The target is a carboxypeptidase regulatory-like domain-containing protein from Blastopirellula.

Target sequence: MPKTNFTNRKPLCSAARSSLWVCGLLAFAGCGGSTYDVAPVKGQVTLDGEPIPQTSVMFLPDSGRPAVAITDEQGNYELAYTRDSRGAPPGIYRVEISTAALLSFPKPSDEKFPARYNTETELVYEVKDEINLIDFHLQKK

Starting antibody Fv, with its heavy chain (HC) and light chain (LC) each numbered sequentially: VH: EVQLQQSGTVLARPGASVKMSCEASGYSLSNHIVHWVKQRPGQGLEWIGAIKPAFLFVSYIQKFKGKAKLTAVTSTTSVYMELSSLTNEDSAVYYCTLFDNKTGRAYWGQGTLVTVSA VL: EIVLTQSPVTLSVTPGDSVSLSCRASRDIDSYFHWFQQTSHESPRLLIKYATELASGIPSRFSGSGSGTDFTLSINSVETEDFGMYFCQQGYGHLYTFGGGTKLEIK

Predicted structure:
Amino acid sequence: MPKTNFTNRKPLCSAARSSLWVCGLLAFAGCGGSTYDVAPVKGQVTLDGEPIPQTSVMFLPDSGRPAVAITDEQGNYELAYTRDSRGAPPGIYRVEISTAALLSFPKPSDEKFPARYNTETELVYEVKDEINLIDFHLQKK
Amino acid sequence: EVQLQQSGTVLARPGASVKMSCEASGYSLSNHIVHWVKQRPGQGLEWIGAIKPAFLFVSYIQKFKGKAKLTAVTSTTSVYMELSSLTNEDSAVYYCTLFDNKTGRAYWGQGTLVTVSA
Amino acid sequence: EIVLTQSPVTLSVTPGDSVSLSCRASRDIDSYFHWFQQTSHESPRLLIKYATELASGIPSRFSGSGSGTDFTLSINSVETEDFGMYFCQQGYGHLYTFGGGTKLEIK
Repeated sequence: MPKTNFTNRKPLCSAARSSLWVCGLLAFAGCGGSTYDVAPVKGQVTLDGEPIPQTSVMFLPDSGRPAVAITDEQGNYELAYTRDSRGAPPGIYRVEISTAALLSFPKPSDEKFPARYNTETELVYEVKDEINLIDFHLQKK
Repeated sequence: EVQLQQSGTVLARPGASVKMSCEASGYSLSNHIVHWVKQRPGQGLEWIGAIKPAFLFVSYIQKFKGKAKLTAVTSTTSVYMELSSLTNEDSAVYYCTLFDNKTGRAYWGQGTLVTVSA
Repeated sequence: EIVLTQSPVTLSVTPGDSVSLSCRASRDIDSYFHWFQQTSHESPRLLIKYATELASGIPSRFSGSGSGTDFTLSINSVETEDFGMYFCQQGYGHLYTFGGGTKLEIK
């Protein structure tokens, strides 16, 4: 599902050559802009060292669309932003990790992760304008 | 208070497709699982499937795989069900419903009547 | 697919009677089991969740029991608004199913 990678293959400030003489800082202005509209995010979820499959991973921005994933049999995930794009826009996210989030009538025992990782999440991560490898090695206590 | 509003009655011919909606007024569906249920006249309830819009997560009972397609829009105040290759057996009322774990309450739409006739 | 078999198909009673409705699952579903009521021409409503927990706003004359494969809905002193259809539902995992229903009708 990942979109075309917008890797910046332009020579760093080859365009800046045009103004490098005038001002060093302004000489680099021509290299601005983002590499990724939606930056790739991958990683693994473990609880007390055990990879946890079928776990929902939600990256919640301050506003706008969340990015989401469900872990595979090895606890690995790759965020999806839309059906056609994988990752999340660069920015700061609150992250919720939950085994019960995909159940309509969850019992308390269906949630394997402490509330500090989901309903009362303390997880805050930055998605950088690059390929992001973000693991969640979480503890029950 | 959640209120689920479903789209109106559909009259369709065999072989056609129909797409119906379920909309929550003033309530985000993004973190909720919305279920779809079929009820033929004078018959019981059949569970079709469910969607969690924020996750684009969809599940279907085997009978409805390939018959029903659940979708949601980016705004996540509406979810949709499309039924394809309609037959007389698809003539039914179709409900959307969700359970809100925080309130402990279940909410049901009013139902959408689909009538398939030649 | 987990099959739920409800019995009886129909119960005819007089208001004030106490009744029990049965639902049997084709496999052990623990307590991932719920009861719904549907009275004439209205959307269903949740009565009992997790086999035994009374849903919000449901009168205490309704109660549920059972676990595993055998489940019972009890109505102590049936009232006129209780007549209608009752459906059991299982939610073991991601796939849900309903029982065929029991009709509670006035004798």

All structures and binding effects described here are computed predictions, not measurements.

## Variant 1: LC Gln89Glu

Replacing LC Gln89, in CDR-L3, with glutamate is predicted to weaken binding. The glutamine only grazes target Phe105. Placing a charge beside an aromatic ring may be costly, but the variant's pose is too uncertain to confirm this. The starting design is kept.

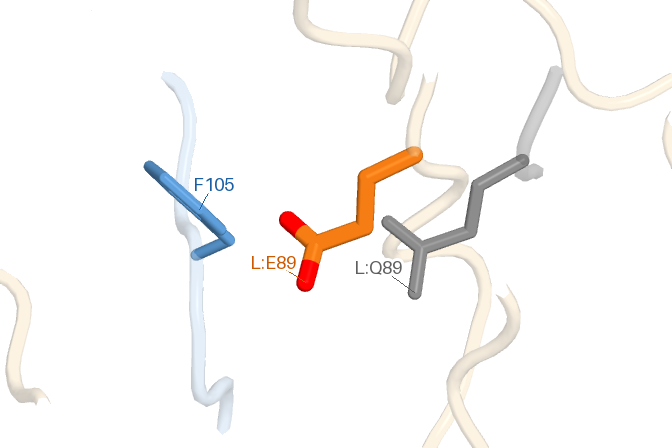
LC Gln89Glu beside target Phe105, with the old side chain in gray, the new one in orange and the target in blue. Only one of the repeated predictions is pictured each time, with dashes for its possible hydrogen bonds; the text counts only contacts that most of the models share.

## Variant 2: LC Ser31Gly

LC Ser31Gly, in CDR-L1, is predicted to be tolerated, with no gain. The serine hydrogen-bonds to target Lys107, whereas glycine makes no lasting contact. Neighboring LC Asp30 gains a backbone hydrogen bond with that lysine, which may compensate, although HC Ile33 and LC Tyr96 each lose a contact. Serine stays.

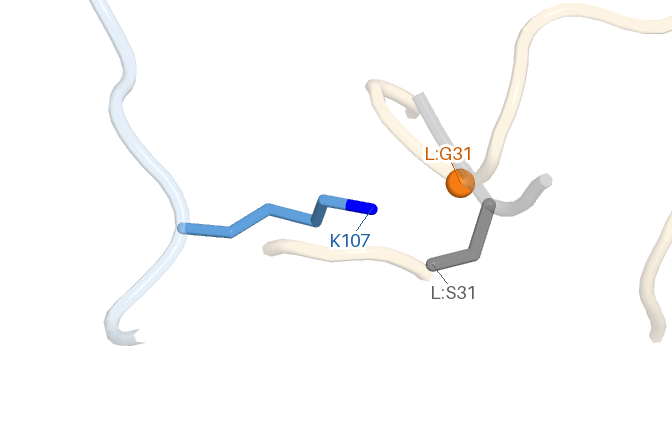
LC Ser31Gly with target Lys107.

## Variant 3: HC Phe55Leu

With leucine in place of HC Phe55, in CDR-H2, predicted binding is much stronger. Both side chains rest against target Ser56, Met58, Val68 and Leu102, a largely hydrophobic patch, so the visible differences lie elsewhere. HC Leu56 now reaches target Val68 and Ala80, and LC His94 hydrogen-bonds to target Gln54, while LC Tyr96 loses its bond to the backbone of target Ser104.

The smaller, branched leucine probably lets the loop settle more snugly than a rigid ring does. This variant becomes the best design so far.

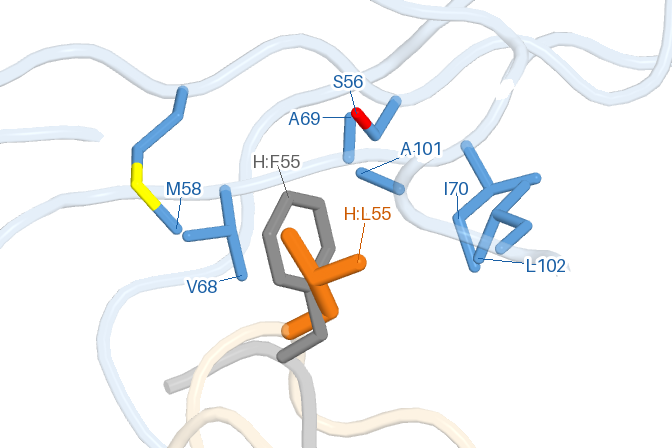
HC Phe55Leu among target residues including Ser56, Met58, Val68 and Leu102.

## Variant 4: LC Ser31Asp

LC Ser31Asp scores about level with the best design so far. The serine, now only brushing target Lys107, gives way to an aspartate that forms a salt bridge with it. LC Tyr96 regains its backbone bond, but HC His35 loses packing against target Ser104 and LC Tyr50 against target Pro106. Salt bridges often yield little because both charges must shed water, which may apply here. The replacement is not kept.

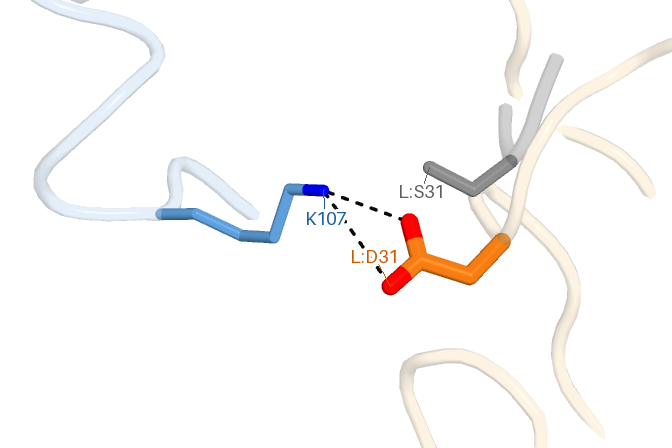
LC Ser31Asp with target Lys107.

## Variant 5: HC Leu56Ser and LC Tyr32Met

Together, HC Leu56Ser in CDR-H2 and LC Tyr32Met in CDR-L1 are predicted to be severely damaging. The leucine covers target Val68, Ala80 and Thr82, whereas the small, polar serine lies against target Arg65. Methionine trades the tyrosine's faint contact with target Asp110 for packing on target Leu103.

HC Leu55 also loses target Ser56, Val68 and Leu102, and new contacts from HC Phe57 and LC His94 evidently do not make up the difference. Disruption of the hydrophobic CDR-H2 contact is a plausible cause, but the two replacements cannot be judged separately. Both are dropped.

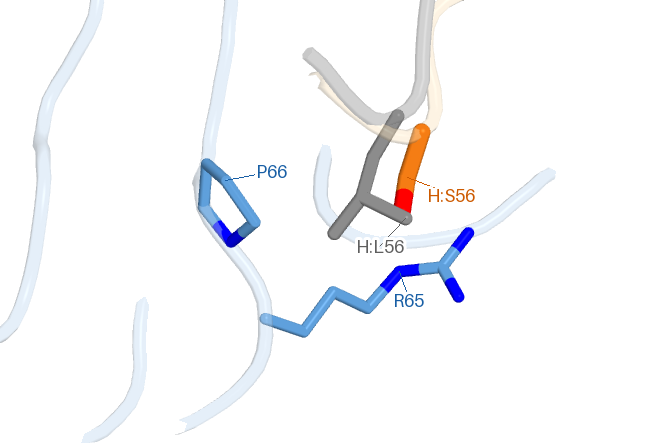
HC Leu56Ser near target Arg65 and Pro66, with the earlier binder superimposed on the new pose.

## Variant 6: LC Gly93Ile

The modelled interaction gets weaker when LC Gly93, in CDR-L3, becomes isoleucine. Glycine has no stable contact with the target, and isoleucine merely skims target Gln54. A β-branched residue may restrict a loop that relies on glycine's flexibility while burying little in return. Glycine is retained.

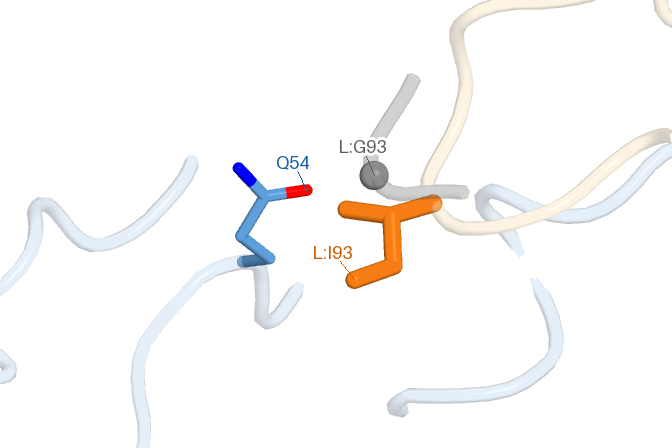
LC Gly93Ile near target Gln54.

## Variant 7: HC Ala54Ile and LC Ser31Asp

Combining HC Ala54Ile, in CDR-H2, with LC Ser31Asp is predicted to strengthen binding. Alanine hardly reaches target Met58 and Val68, while the longer isoleucine packs against Met58, a natural partner for an aliphatic side chain. The aspartate again forms a salt bridge with target Lys107, and framework HC Thr74 loses its hydrogen bond to target Arg65.

Since the aspartate alone makes little difference in variant 4, the gain probably involves the isoleucine, either by itself or in cooperation with the aspartate. Both are carried into the new best design so far.

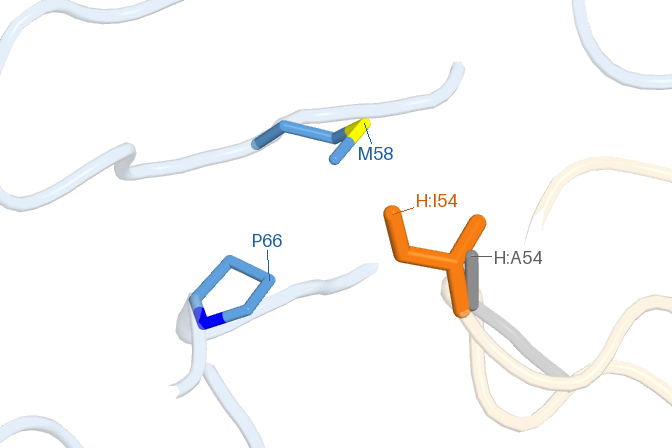
HC Ala54Ile with target Met58 and Pro66.

## Variant 8: LC Gly93Ile

In this updated background, LC Gly93Ile scores below the best design so far. Glycine lightly touches target Leu103, and isoleucine holds no contact at all. Contacts explain little here, but the repeated result supports the idea that the loop's shape favors glycine, which stays.

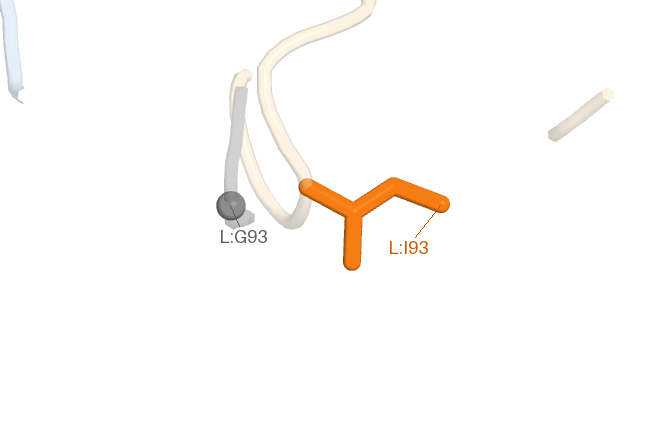
LC Gly93Ile, with no target residue close enough to be drawn.

## Variant 9: LC Tyr50Asn

LC Tyr50Asn, in CDR-L2, is predicted to be advantageous. Tyrosine hydrogen-bonds to the backbone of target Phe105 and packs against Phe105, Pro106 and Lys107. Asparagine preserves the hydrogen bond but packs only against Lys107. Meanwhile LC Tyr96 gains a hydrogen bond to target Ser104, and LC Tyr32 loses its packing on Lys107.

Reduced packing does not itself explain a gain. Possibly the compact amide satisfies the backbone while leaving this target loop more room. The variant becomes the best design so far.

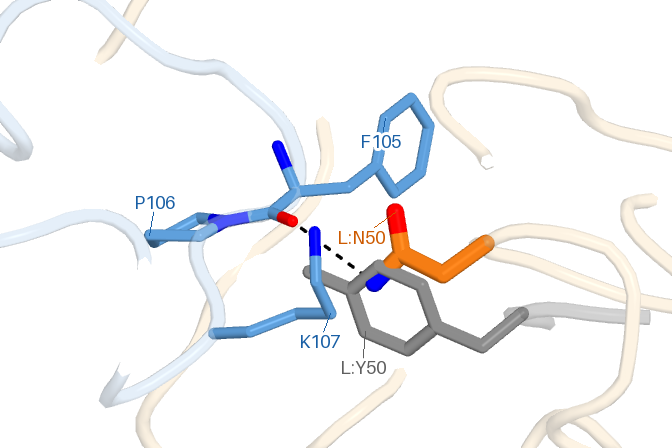
LC Tyr50Asn with target Phe105, Pro106 and Lys107.

## Variant 10: HC Asn101Gln

Lengthening HC Asn101, in CDR-H3, to glutamine leaves predicted binding essentially unchanged. Both amides lie against target Pro106, so the extra methylene appears to add nothing useful. HC Ile33 loses its packing on target Ser104. Asparagine is kept.

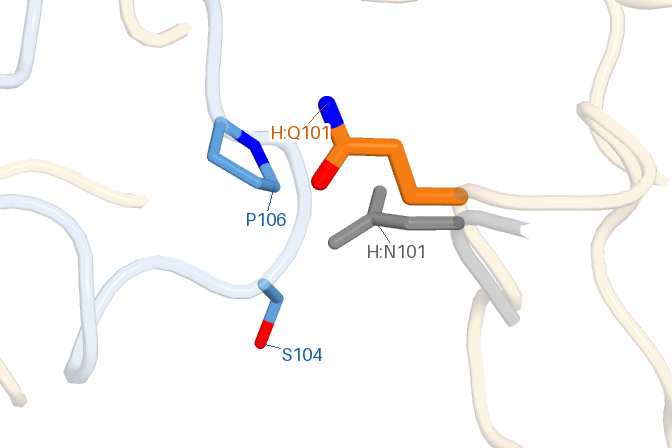
HC Asn101Gln with target Ser104 and Pro106.

## Variant 11: HC Leu55Phe

Restoring phenylalanine through HC Leu55Phe is predicted to weaken binding. The ring touches everything that leucine does, namely target Ser56, Met58, Val68 and Leu102, and also reaches Ala101. Together with variant 3, this suggests that the patch rewards a fitting shape more than a broad contact. Leucine remains.

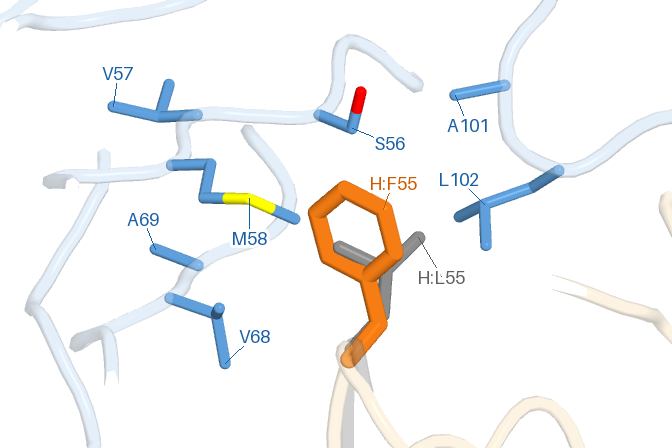
HC Leu55Phe among target residues including Ser56, Met58, Val68, Ala101 and Leu102.

## Variant 12: LC Tyr32Phe

LC Tyr32Phe is predicted to be tolerated, without benefit. Tyrosine packs against target Asp110 and hydrogen-bonds to it. Lacking the hydroxyl, phenylalanine instead leans on target Leu103. A polar contact seems to be exchanged for a hydrophobic one of similar worth, and tyrosine is kept.

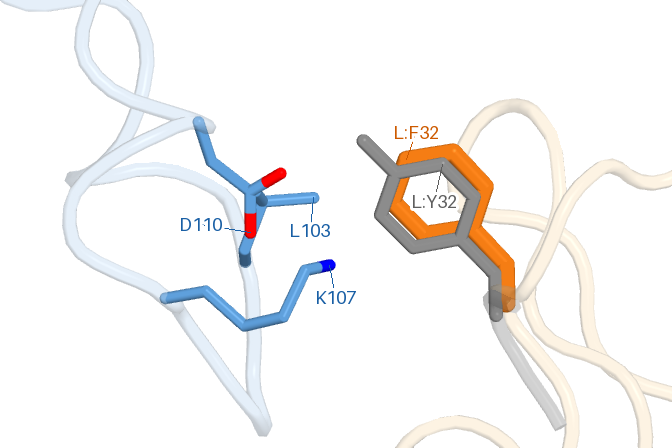
LC Tyr32Phe with target Leu103, Lys107 and Asp110.

## Variant 13: LC Glu53Trp

The modelled interaction is about as strong with LC Glu53Trp, in CDR-L2, as without it. Glutamate scarcely meets target Lys107, whereas the large indole packs against Lys107 and Pro108. LC Lys49 gains a hydrogen bond to the backbone of target Pro106 and HC His35 packs on target Ser104, but LC Tyr32 loses packing on target Asp110. Removing a negative charge near the lysine may offset the added surface. The replacement is set aside.

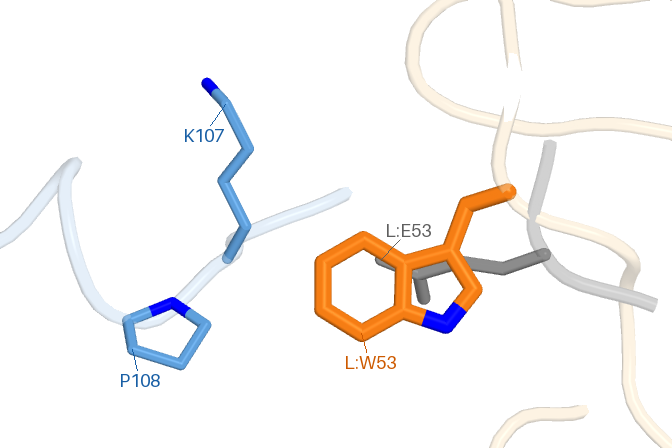
LC Glu53Trp with target Lys107 and Pro108.

## Variant 14: LC His94Gln

Replacing LC His94, in CDR-L3, with glutamine has no clear effect on predicted binding. Histidine packs against target Gln54 and Leu102 and hydrogen-bonds to the Leu102 backbone. Glutamine keeps only the packing on Leu102, and HC Ile33 and LC Tyr96 lose contacts with target Ser104. The contacts do not reveal why these losses cost so little. Histidine stays.

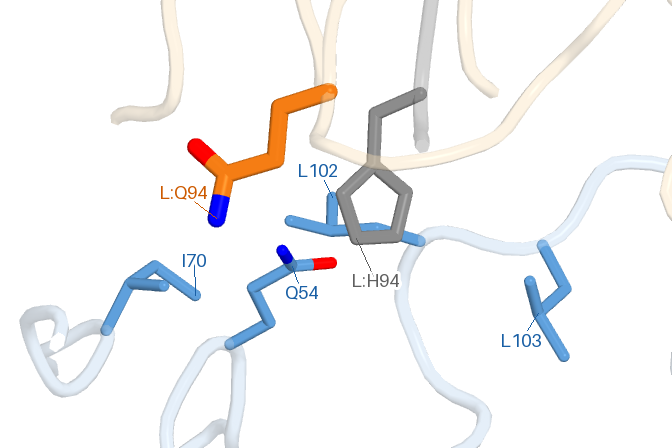
LC His94Gln with target Gln54, Ile70, Leu102 and Leu103.

## Variant 15: HC Asn101Ser

HC Asn101Ser scores roughly the same as the best design so far. Asparagine rests on target Pro106, which the shorter serine only just reaches. As both a longer and a shorter polar residue are tolerated, this contact probably contributes little. Asparagine is retained.

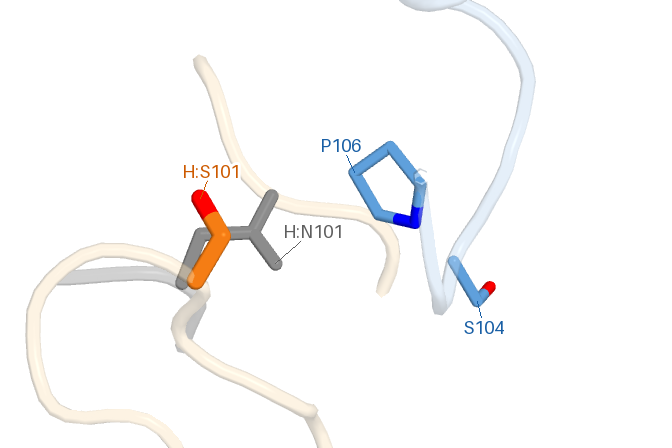
HC Asn101Ser with target Ser104 and Pro106.

## What the target wants from a binder

The best design overall is variant 9, carrying HC Ala54Ile, HC Phe55Leu, LC Ser31Asp and LC Tyr50Asn. Its predicted binding is much stronger than that of the starting design, and its interface is modelled with confidence.

Final sequence: VH: EVQLQQSGTVLARPGASVKMSCEASGYSLSNHIVHWVKQRPGQGLEWIGAIKPILLFVSYIQKFKGKAKLTAVTSTTSVYMELSSLTNEDSAVYYCTLFDNKTGRAYWGQGTLVTVSA VL: EIVLTQSPVTLSVTPGDSVSLSCRASRDIDDYFHWFQQTSHESPRLLIKNATELASGIPSRFSGSGSGTDFTLSINSVETEDFGMYFCQQGYGHLYTFGGGTKLEIK

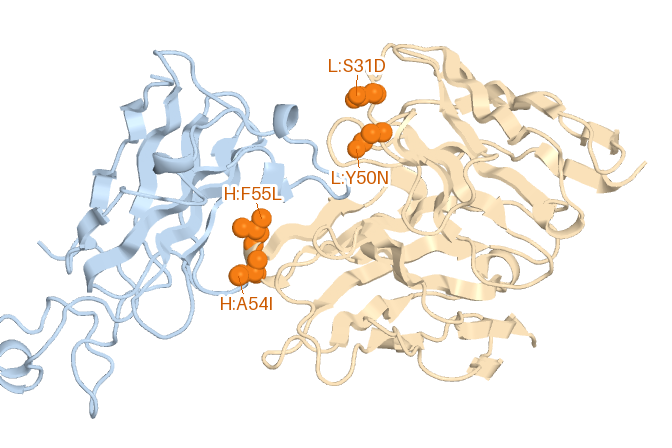
The final complex, with the target in pale blue, the binder in pale orange and the side chains that differ from the start as orange spheres.

The predictions favor a closely fitting hydrophobic CDR-H2 against the target strands bearing Met58, Val68 and Ile70 and against helical Leu102. The clearest preference is for leucine over phenylalanine at HC position 55. It is flanked by HC Ile54 on target Met58 and HC Leu56 on target Val68, Ala80 and Thr82, although neither position is tested alone.

Along the target loop from Ser104 to Lys107, the models favor a mixture of polar and packing partners. HC His35 and LC Tyr96 hydrogen-bond to Ser104, while HC Phe99 and LC His34, Leu46 and Lys49 surround Phe105. At LC position 50, compact asparagine is preferred to tyrosine and still bonds to the Phe105 backbone. LC Asp31 pairs with Lys107, though it brings no predicted gain by itself. HC position 101 and LC positions 32, 53 and 94 each accept other residues without improvement.

The predictions argue against an aromatic ring at HC position 55, glutamate at LC position 89, isoleucine in place of LC Gly93, and the combination of HC Ser56 with LC Met32. On this target, they favor side chains that fit over those that simply touch more surface.